# Side-chain changes in a nanobody against a DUF6894 protein

The target is a DUF6894 domain-containing protein from Hyphomicrobiales. Its site combines strands, helices and loops, with nonpolar side chains bordered by charged ones.

Target sequence: MPRYFFHARVDGDLIPDREGFELRDADQAWRAATAVAVDLVEGESAGVALSIVIVVDDGAGNIVLEMPVSEAIASLDCPPRSN

Starting nanobody: EVQLLESGGGLVQAGDSLRLSCAASGRLFRYLIMGWFRQAPGKEREFVAAISRSGGRTYYADSVKGRFTISRDNAKNTVYLQMNSLKPEDTAIYYCAANIYFSRSRVTNDGGSAYWGQGTQVTVSS

Predicted structure:
């Protein structure tokens, strides 16, 4: 199972994810990044977390996706939901 | 980049108190969840305490609950560990650690921390 690393970029600095997550594929990595964004905001006051960009790589130096926390949260406001 | 520097360790008697400090360099401190780990000779490094970015949530290992208190001062880029009622089994090198994620498995797992201090020795004699 591939391992993906969820780094955080803040003001041009990168805070590394040294452990990573074993995930099936890039679709699961995308969903995990969205869940991480929600956790970052729900666990703290929203303001600080909204400046974070989640940068996911596949452990081989390839960036799979970049997800600004602010954009992830904004997209969730559209679908009403139980989850 | 973040550099973490612990201070405040030393030799004390059982029942005494110590306060550890961890100073963080740079501008990233307010984004980081901060924690303390310790390693006794011949043992694996173990989780001691963690604190959220805002300071609103704290977590403790069962062995230190009620005796140790973690706190942070974001204006001074510093996290503290107040250690009361110290016991000989608290003897260890104490490490400051930092991470971006606050999930239970990542906060208590030392393999997930992004930054580590050099450690400060605490020795508690009976």
């Amino acid at each position: 199972m591939p391992r993906y690393f969820f780094h955080a970029r803040v003001d041009g600095d990168l805070i590394p994810d040294r452990e990573g997550f074993e995930l099936r594929d890039a679709d699961q990595a995308w969903r995990a990044a969205t869940a991480v964004a929600v956790d970052l905001v729900e666990g703290e006051s929203a303001g600080v977390a909204l400046s974070i960009v989640i940068v996911v790589d596949d452990g081989a130096g390839n960036i799979v996706l970049e997800m600004p926390v602010s954009e992830a949260i904004a997209s969730l406001d559209c679908p009403p939901r139980s989850n | 980049e973040v550099q973490l520097l612990e201070s405040g360790g030393g030799l004390v008697q059982a029942g005494d108190s110590l306060r550890l400090s961890c100073a963080a360099s740079g501008r990233l401190f307010r984004y980081l969840i901060m924690g303390w780990f310790r390693q006794a000779p011949g043992k694996e490094r173990e989780f001691v305490a963690a604190i959220s970015r805002s300071g609103g949530r704290t977590y403790y290992a069962d062995s230190v609950k009620g005796r140790f208190t973690i706190s942070r001062d974001n204006a001074k880029n510093t996290v503290y560990l107040q250690m009361n009622s110290l016991k000989p089994e608290d003897t260890a090198i104490y490490y400051c650690a930092a991470n971006i994620y606050f999930s239970r498995s990542r906060v208590t797992n030392d393999g997930g921390s992004a930054y580590w201090g050099q450690g400060t020795q605490v020795t508690v004699s009976s």

Residues are numbered sequentially along each chain, not by an antibody scheme. Every structure and every shift in binding described here is computed, not measured. Each trial modifies the running best, initially the starting nanobody.

## Trial 1: Ala114Val

Ala114, in the binder's CDR3, rests against target Pro16 and hydrogen-bonds through its backbone to target Arg18. Predicted binding for Ala114Val is on a par with the running best, which stands. Valine keeps the proline contact but not the hydrogen bond, and its extra bulk apparently adds little.

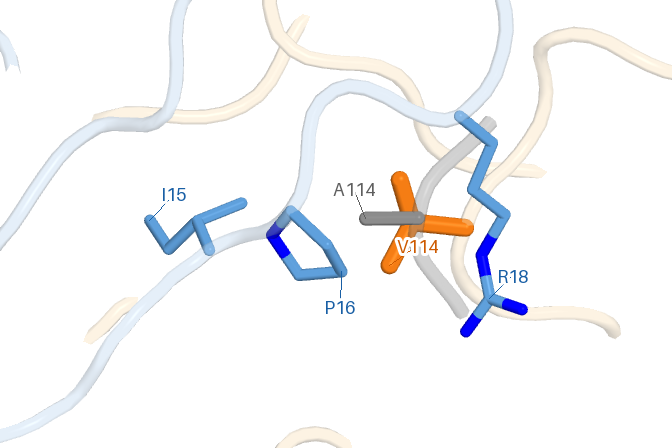
Ala114Val near target Ile15, Pro16 and Arg18, with the old side chain gray, the new one orange and target residues blue. Here and below, any dashes link polar atoms that lie close in one sampled model; the discussion ignores those that don't recur across predictions.

## Trial 2: Arg57Ser

Arg57, in CDR2, only grazes target Gly43. With Arg57Ser, predicted binding stays about where it was, and arginine remains. Serine finds no lasting partner, but there was probably little to lose.

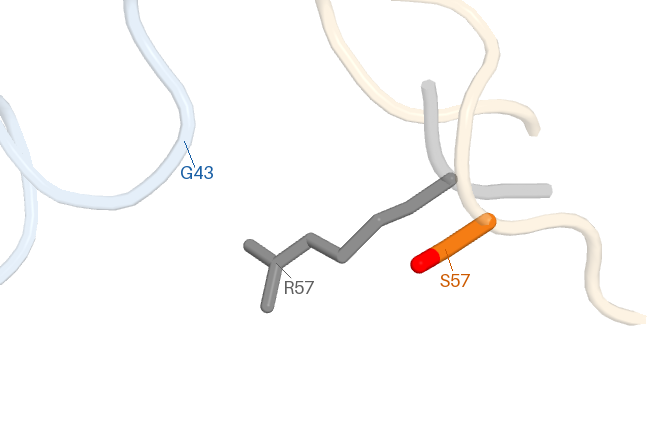
Arg57Ser beside target Gly43.

## Trial 3: Tyr115Val

Tyr115, in CDR3, lies against target Ile15 and hydrogen-bonds to the backbone of target Leu14. Tyr115Val is predicted to be detrimental to binding and is dropped. The complex cannot be modelled reliably, though valine plausibly lacks the reach to cover this strand.

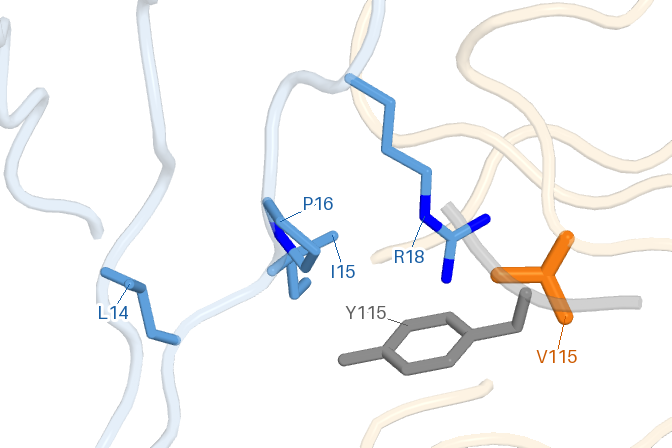
Tyr115Val near target Leu14, Ile15, Pro16 and Arg18.

## Trial 4: Ile100Val and Tyr115Leu

Ile100, in CDR3, sits among target Ala8, Ile15, Leu40 and Ile52, while Tyr115 meets target Leu14 and Ile15. The pair gives a large predicted loss and is discarded. No dependable binding arrangement emerges. Both changes shrink side chains touching Ile15, but their effects cannot be separated.

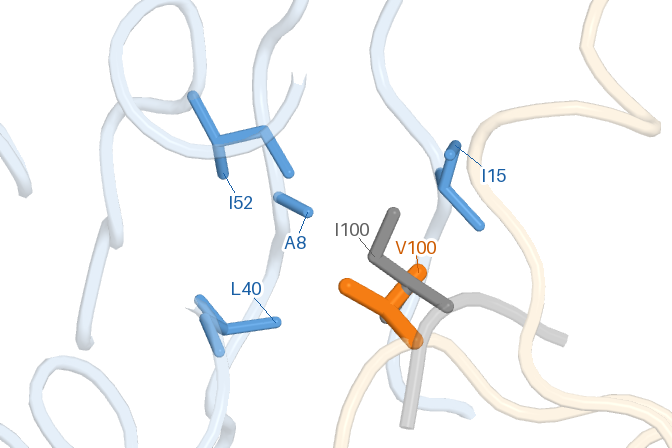
Ile100Val among target Ala8, Ile15, Leu40 and Ile52.

## Trial 5: Ile100Trp

Binder Ile100 occupies the nonpolar pocket formed by target Ala8, Ile15, Leu40 and Ile52. With Ile100Trp, predicted binding improves, making this the running best.

Tryptophan retains those neighbors, reaches target Phe6, His7, Val36 and Ile54, and hydrogen-bonds to the Phe6 backbone. Binder Tyr101 gives up Phe6 and bonds to target Asp39, while binder Arg53 loses its bond to the Leu40 backbone. The indole likely fills the pocket better while supplying a hydrogen-bond donor.

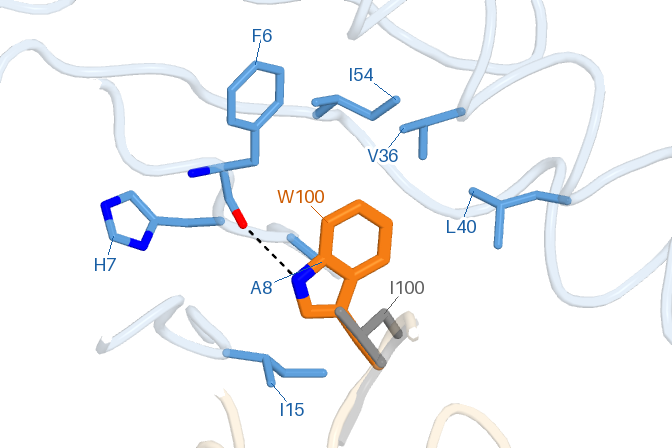
Ile100Trp among target Phe6, His7, Ala8, Ile15, Val36, Leu40 and Ile54.

## Trial 6: Leu28Arg

Leu28, in CDR1, leans on target Asp13 and Ile15. Leu28Arg is predicted to be highly detrimental, so leucine stays. The binder's placement becomes uncertain. Despite the nearby aspartate, a long charged side chain may fit poorly beside Ile15.

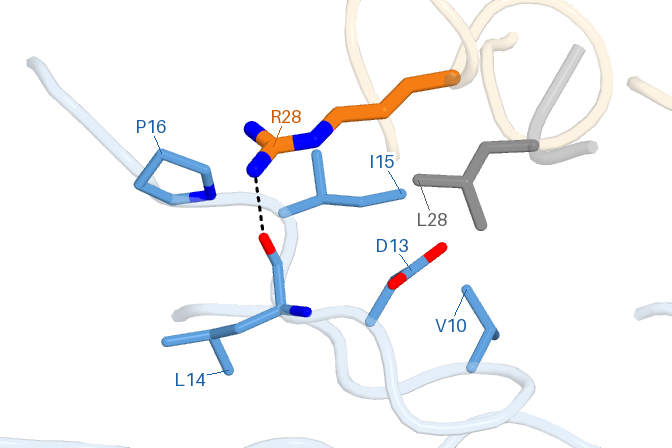
Leu28Arg near target Val10, Asp13, Leu14, Ile15 and Pro16.

## Trial 7: Trp100Gln

Binder Trp100 spans the pocket and bonds to the target's Phe6 backbone. Trp100Gln shows a predicted loss relative to the running best and is set aside. Glutamine touches target Ala8 and Ile15 and bonds to the Pro16 backbone, while binder Tyr101 returns to Phe6. A new hydrogen bond apparently cannot replace the ring's nonpolar surface.

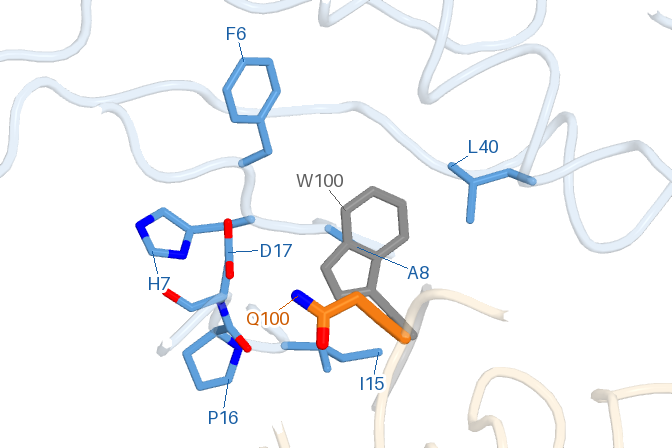
Trp100Gln near target Phe6, His7, Ala8, Ile15, Pro16, Asp17 and Leu40.

## Trial 8: Tyr31Glu

Tyr31, in CDR1, covers target Val10 and Val48. With Tyr31Glu, predicted binding gets much worse, and tyrosine is retained. The modelled complex is too uncertain to interpret, but a carboxylate between two valines would probably shed water without compensation.

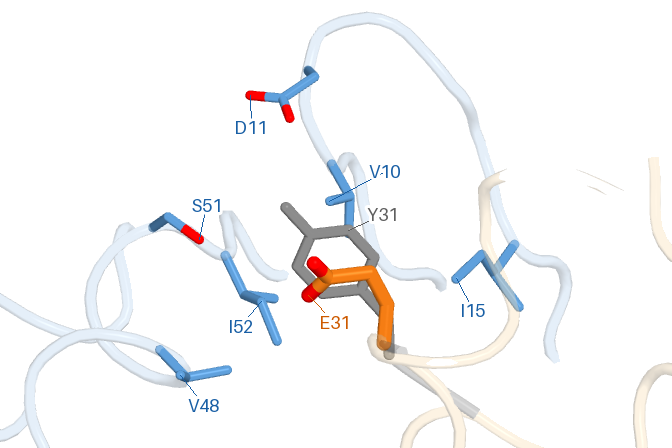
Tyr31Glu near target Val10, Asp11, Ile15, Val48, Ser51 and Ile52.

## Trial 9: Asn109Asp

Asn109, in CDR3, hydrogen-bonds to target Glu19. Asn109Asp is predicted to be roughly neutral and is not adopted. Aspartate replaces the bond with a close pairing of negative charges. The contacts do not explain this tolerance.

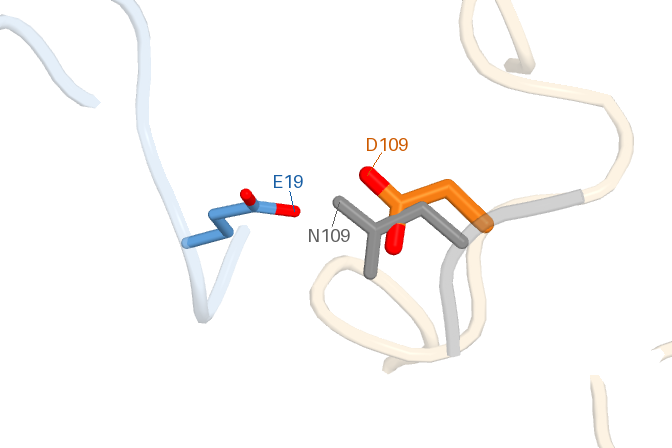
Asn109Asp beside target Glu19.

## Trial 10: Gly111Tyr and Tyr115Arg

In CDR3, Gly111 brushes target Arg18 and Glu19, and Tyr115 rests on target Ile15. The combination yields a predicted loss, leaving the running best unchanged.

Neither new side chain holds a steady contact. Binder Asn109 and Ala114 lose their respective contacts with target Glu19 and Pro16, and binder Asp110 approaches the like-charged Glu19. This stretch of CDR3 may be displaced, though neither change alone can be blamed.

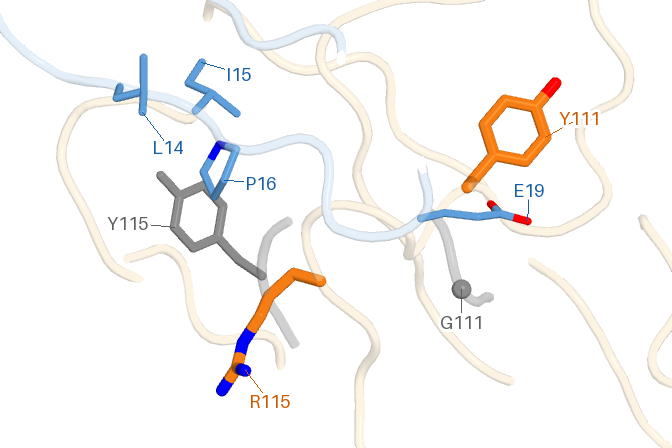
Tyr115Arg and Gly111Tyr near target Leu14, Ile15, Pro16 and Glu19.

## Trial 11: Arg53Gln

Arg53, in CDR2, now only skims target Leu40, Ser45, Val48 and Ile52. With Arg53Gln, predicted binding gets better, and the change is carried forward.

Glutamine settles against target Glu44 and Val48. Binder Ser54 gains a backbone bond to Glu44, and binder Arg57 forms a salt bridge with target Asp39, which binder Tyr101 releases. A shorter, neutral residue may let CDR2 sit more snugly on this partly nonpolar surface.

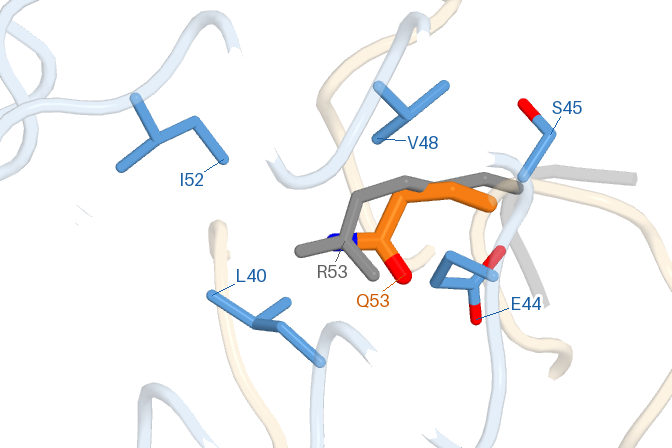
Arg53Gln near target Leu40, Glu44, Ser45, Val48 and Ile52.

## Trial 12: Trp100Ile

Binder Trp100 still fills the pocket and bonds to the target's Phe6 backbone. Restoring isoleucine is predicted to be very detrimental, so tryptophan stays. Isoleucine reaches only target Ala8, Ile15 and Ile52, and the bridge from binder Arg57 to target Asp39 disappears. The design with Gln53 seems to depend heavily on a filled pocket.

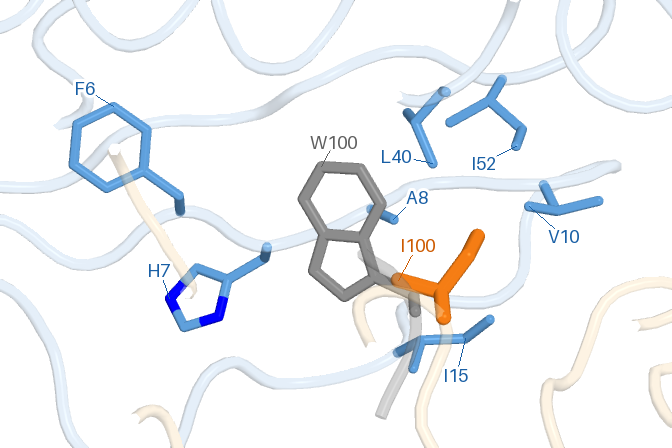
Trp100Ile near target Phe6, His7, Ala8, Val10, Ile15, Leu40 and Ile52.

## Trial 13: Arg57Ser and Trp100Ile

Binder Arg57 pairs with target Asp39, and binder Trp100 occupies the pocket. Changing both gives a large predicted loss, and neither is kept. Serine has no stable partner, and isoleucine touches just target Ala8 and Ile15. Trp100Ile alone already causes a large drop, so the salt bridge's worth remains unclear.

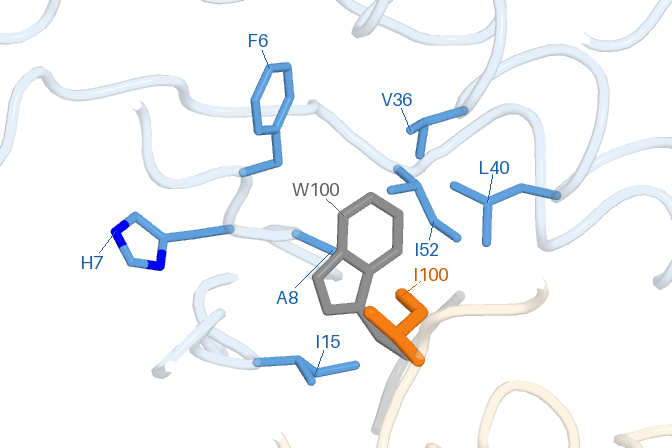
Trp100Ile near target Phe6, His7, Ala8, Ile15, Val36, Leu40 and Ile52.

## Trial 14: Ala114Tyr

Binder Ala114 touches target Pro16 and makes a backbone bond to target Arg18. With Ala114Tyr, predicted binding worsens, and alanine remains.

Tyrosine keeps only the proline contact, while binder Arg27 and Asn109 lose their links to target Asp11 and Glu19, respectively. Valine also lost the Arg18 bond without an evident penalty, so the ring's bulk is the likelier cause.

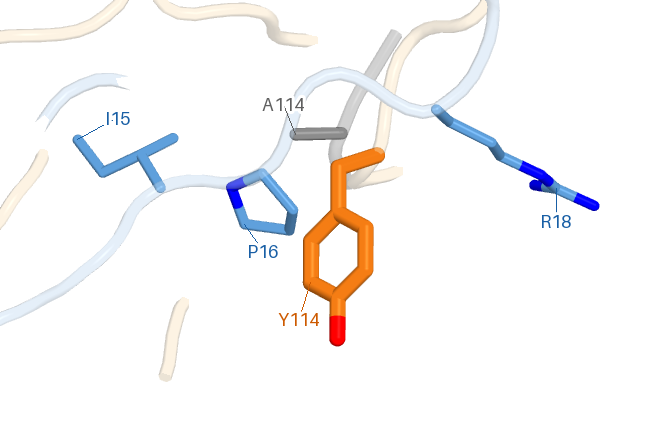
Ala114Tyr near target Ile15, Pro16 and Arg18.

## Trial 15: Ser113Val and Tyr115Trp

In CDR3, Ser113 grazes target Arg18, and Tyr115 now has only slight contact with target Leu14, Ile15 and Pro16. Together the changes are predicted to be beneficial, and both enter the running best.

Valine still only grazes Arg18, whereas tryptophan lies against Ile15 and Pro16. The gain comes even though binder Arg27 loses its salt bridge to target Asp11. The broader ring is a plausible contributor, but neither change is tested alone.

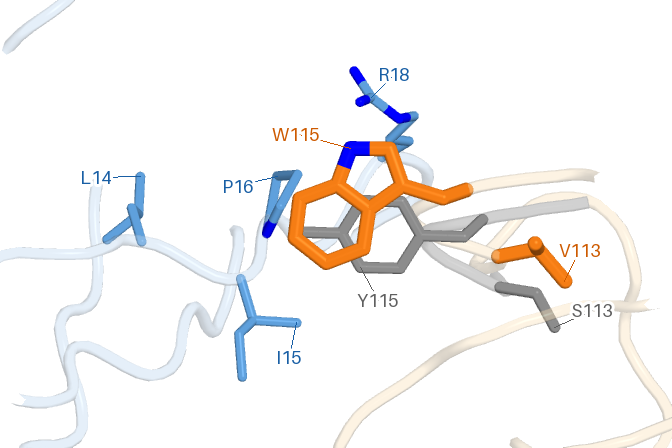
Tyr115Trp and Ser113Val near target Leu14, Ile15, Pro16 and Arg18.

## Trial 16: Ser54Phe

Ser54, in CDR2, hydrogen-bonds to target Glu44 through both backbone and side chain. Ser54Phe shows a predicted loss and is not kept.

Phenylalanine preserves the backbone bond and touches target Glu44, Ser45 and Val48. However, binder Gln53 loses its packing against Glu44 and Val48, and binder Arg57 loses a salt bridge to Glu44. The ring seems to displace useful neighbors as well as removing a hydroxyl.

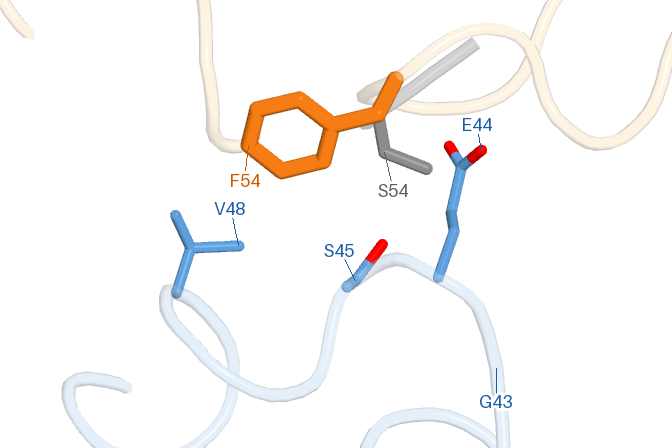
Ser54Phe near target Gly43, Glu44, Ser45 and Val48.

## Trial 17: Tyr31Gln

Binder Tyr31 lies across target Val10, Val48 and Ser51. With Tyr31Gln, predicted binding gets worse, so tyrosine stays. Glutamine keeps Val10 and hydrogen-bonds to Ser51 but loses Val48. Together with the glutamate result, this suggests that the patch prefers a broad ring to a flexible polar side chain.

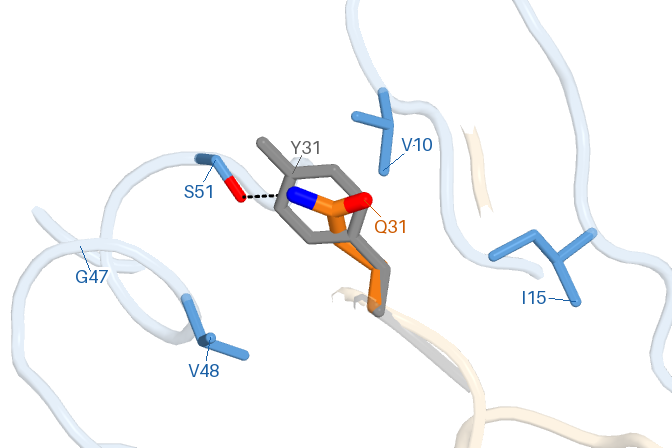
Tyr31Gln near target Val10, Ile15, Gly47, Val48 and Ser51.

## The overall best design

The best design, from trial 15, carries Arg53Gln, Ile100Trp, Ser113Val and Tyr115Trp. Its predicted binding is far better than the starting nanobody's, and its interface is modelled with confidence.

Final nanobody: EVQLLESGGGLVQAGDSLRLSCAASGRLFRYLIMGWFRQAPGKEREFVAAISQSGGRTYYADSVKGRFTISRDNAKNTVYLQMNSLKPEDTAIYYCAANWYFSRSRVTNDGGVAWWGQGTQVTVSS

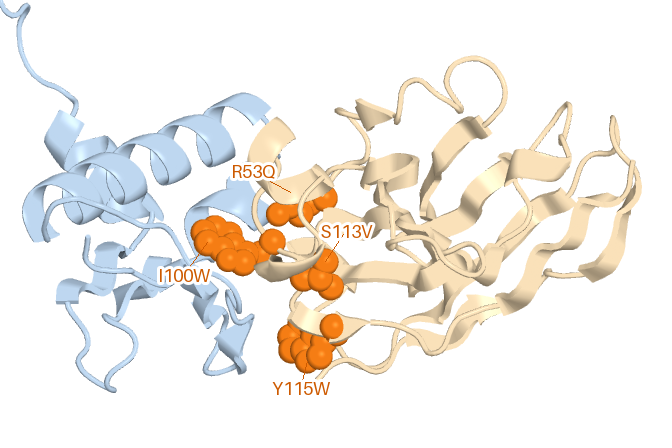
The whole final complex, with the target pale blue, the binder pale orange and side chains differing from the start as orange spheres.

## What this target wants from a binder

The predictions most clearly favor tryptophan at binder position 100, filling the pocket around target Phe6, Ala8, Ile15, Val36 and Ile54 and bonding to the Phe6 backbone. Around it, they favor binder Leu28 beside target Asp13 and binder Tyr31 over target Val10 and Val48. A large aromatic at binder position 115 appears to suit target Ile15 and Pro16, though tryptophan's advantage is seen only together with Val113.

In CDR2, the predictions favor neutral Gln53 and small, hydrogen-bonding Ser54 against target Glu44. Binder Arg57 bridges to target Asp39 and Glu44, and binder Arg106 to target Asp17, but the value of these final bridges is not isolated.

The changes to avoid, according to the predictions, are smaller residues at binder position 100, valine at 115, arginine at 28, glutamate or glutamine at 31, and bulky rings at 54 or 114.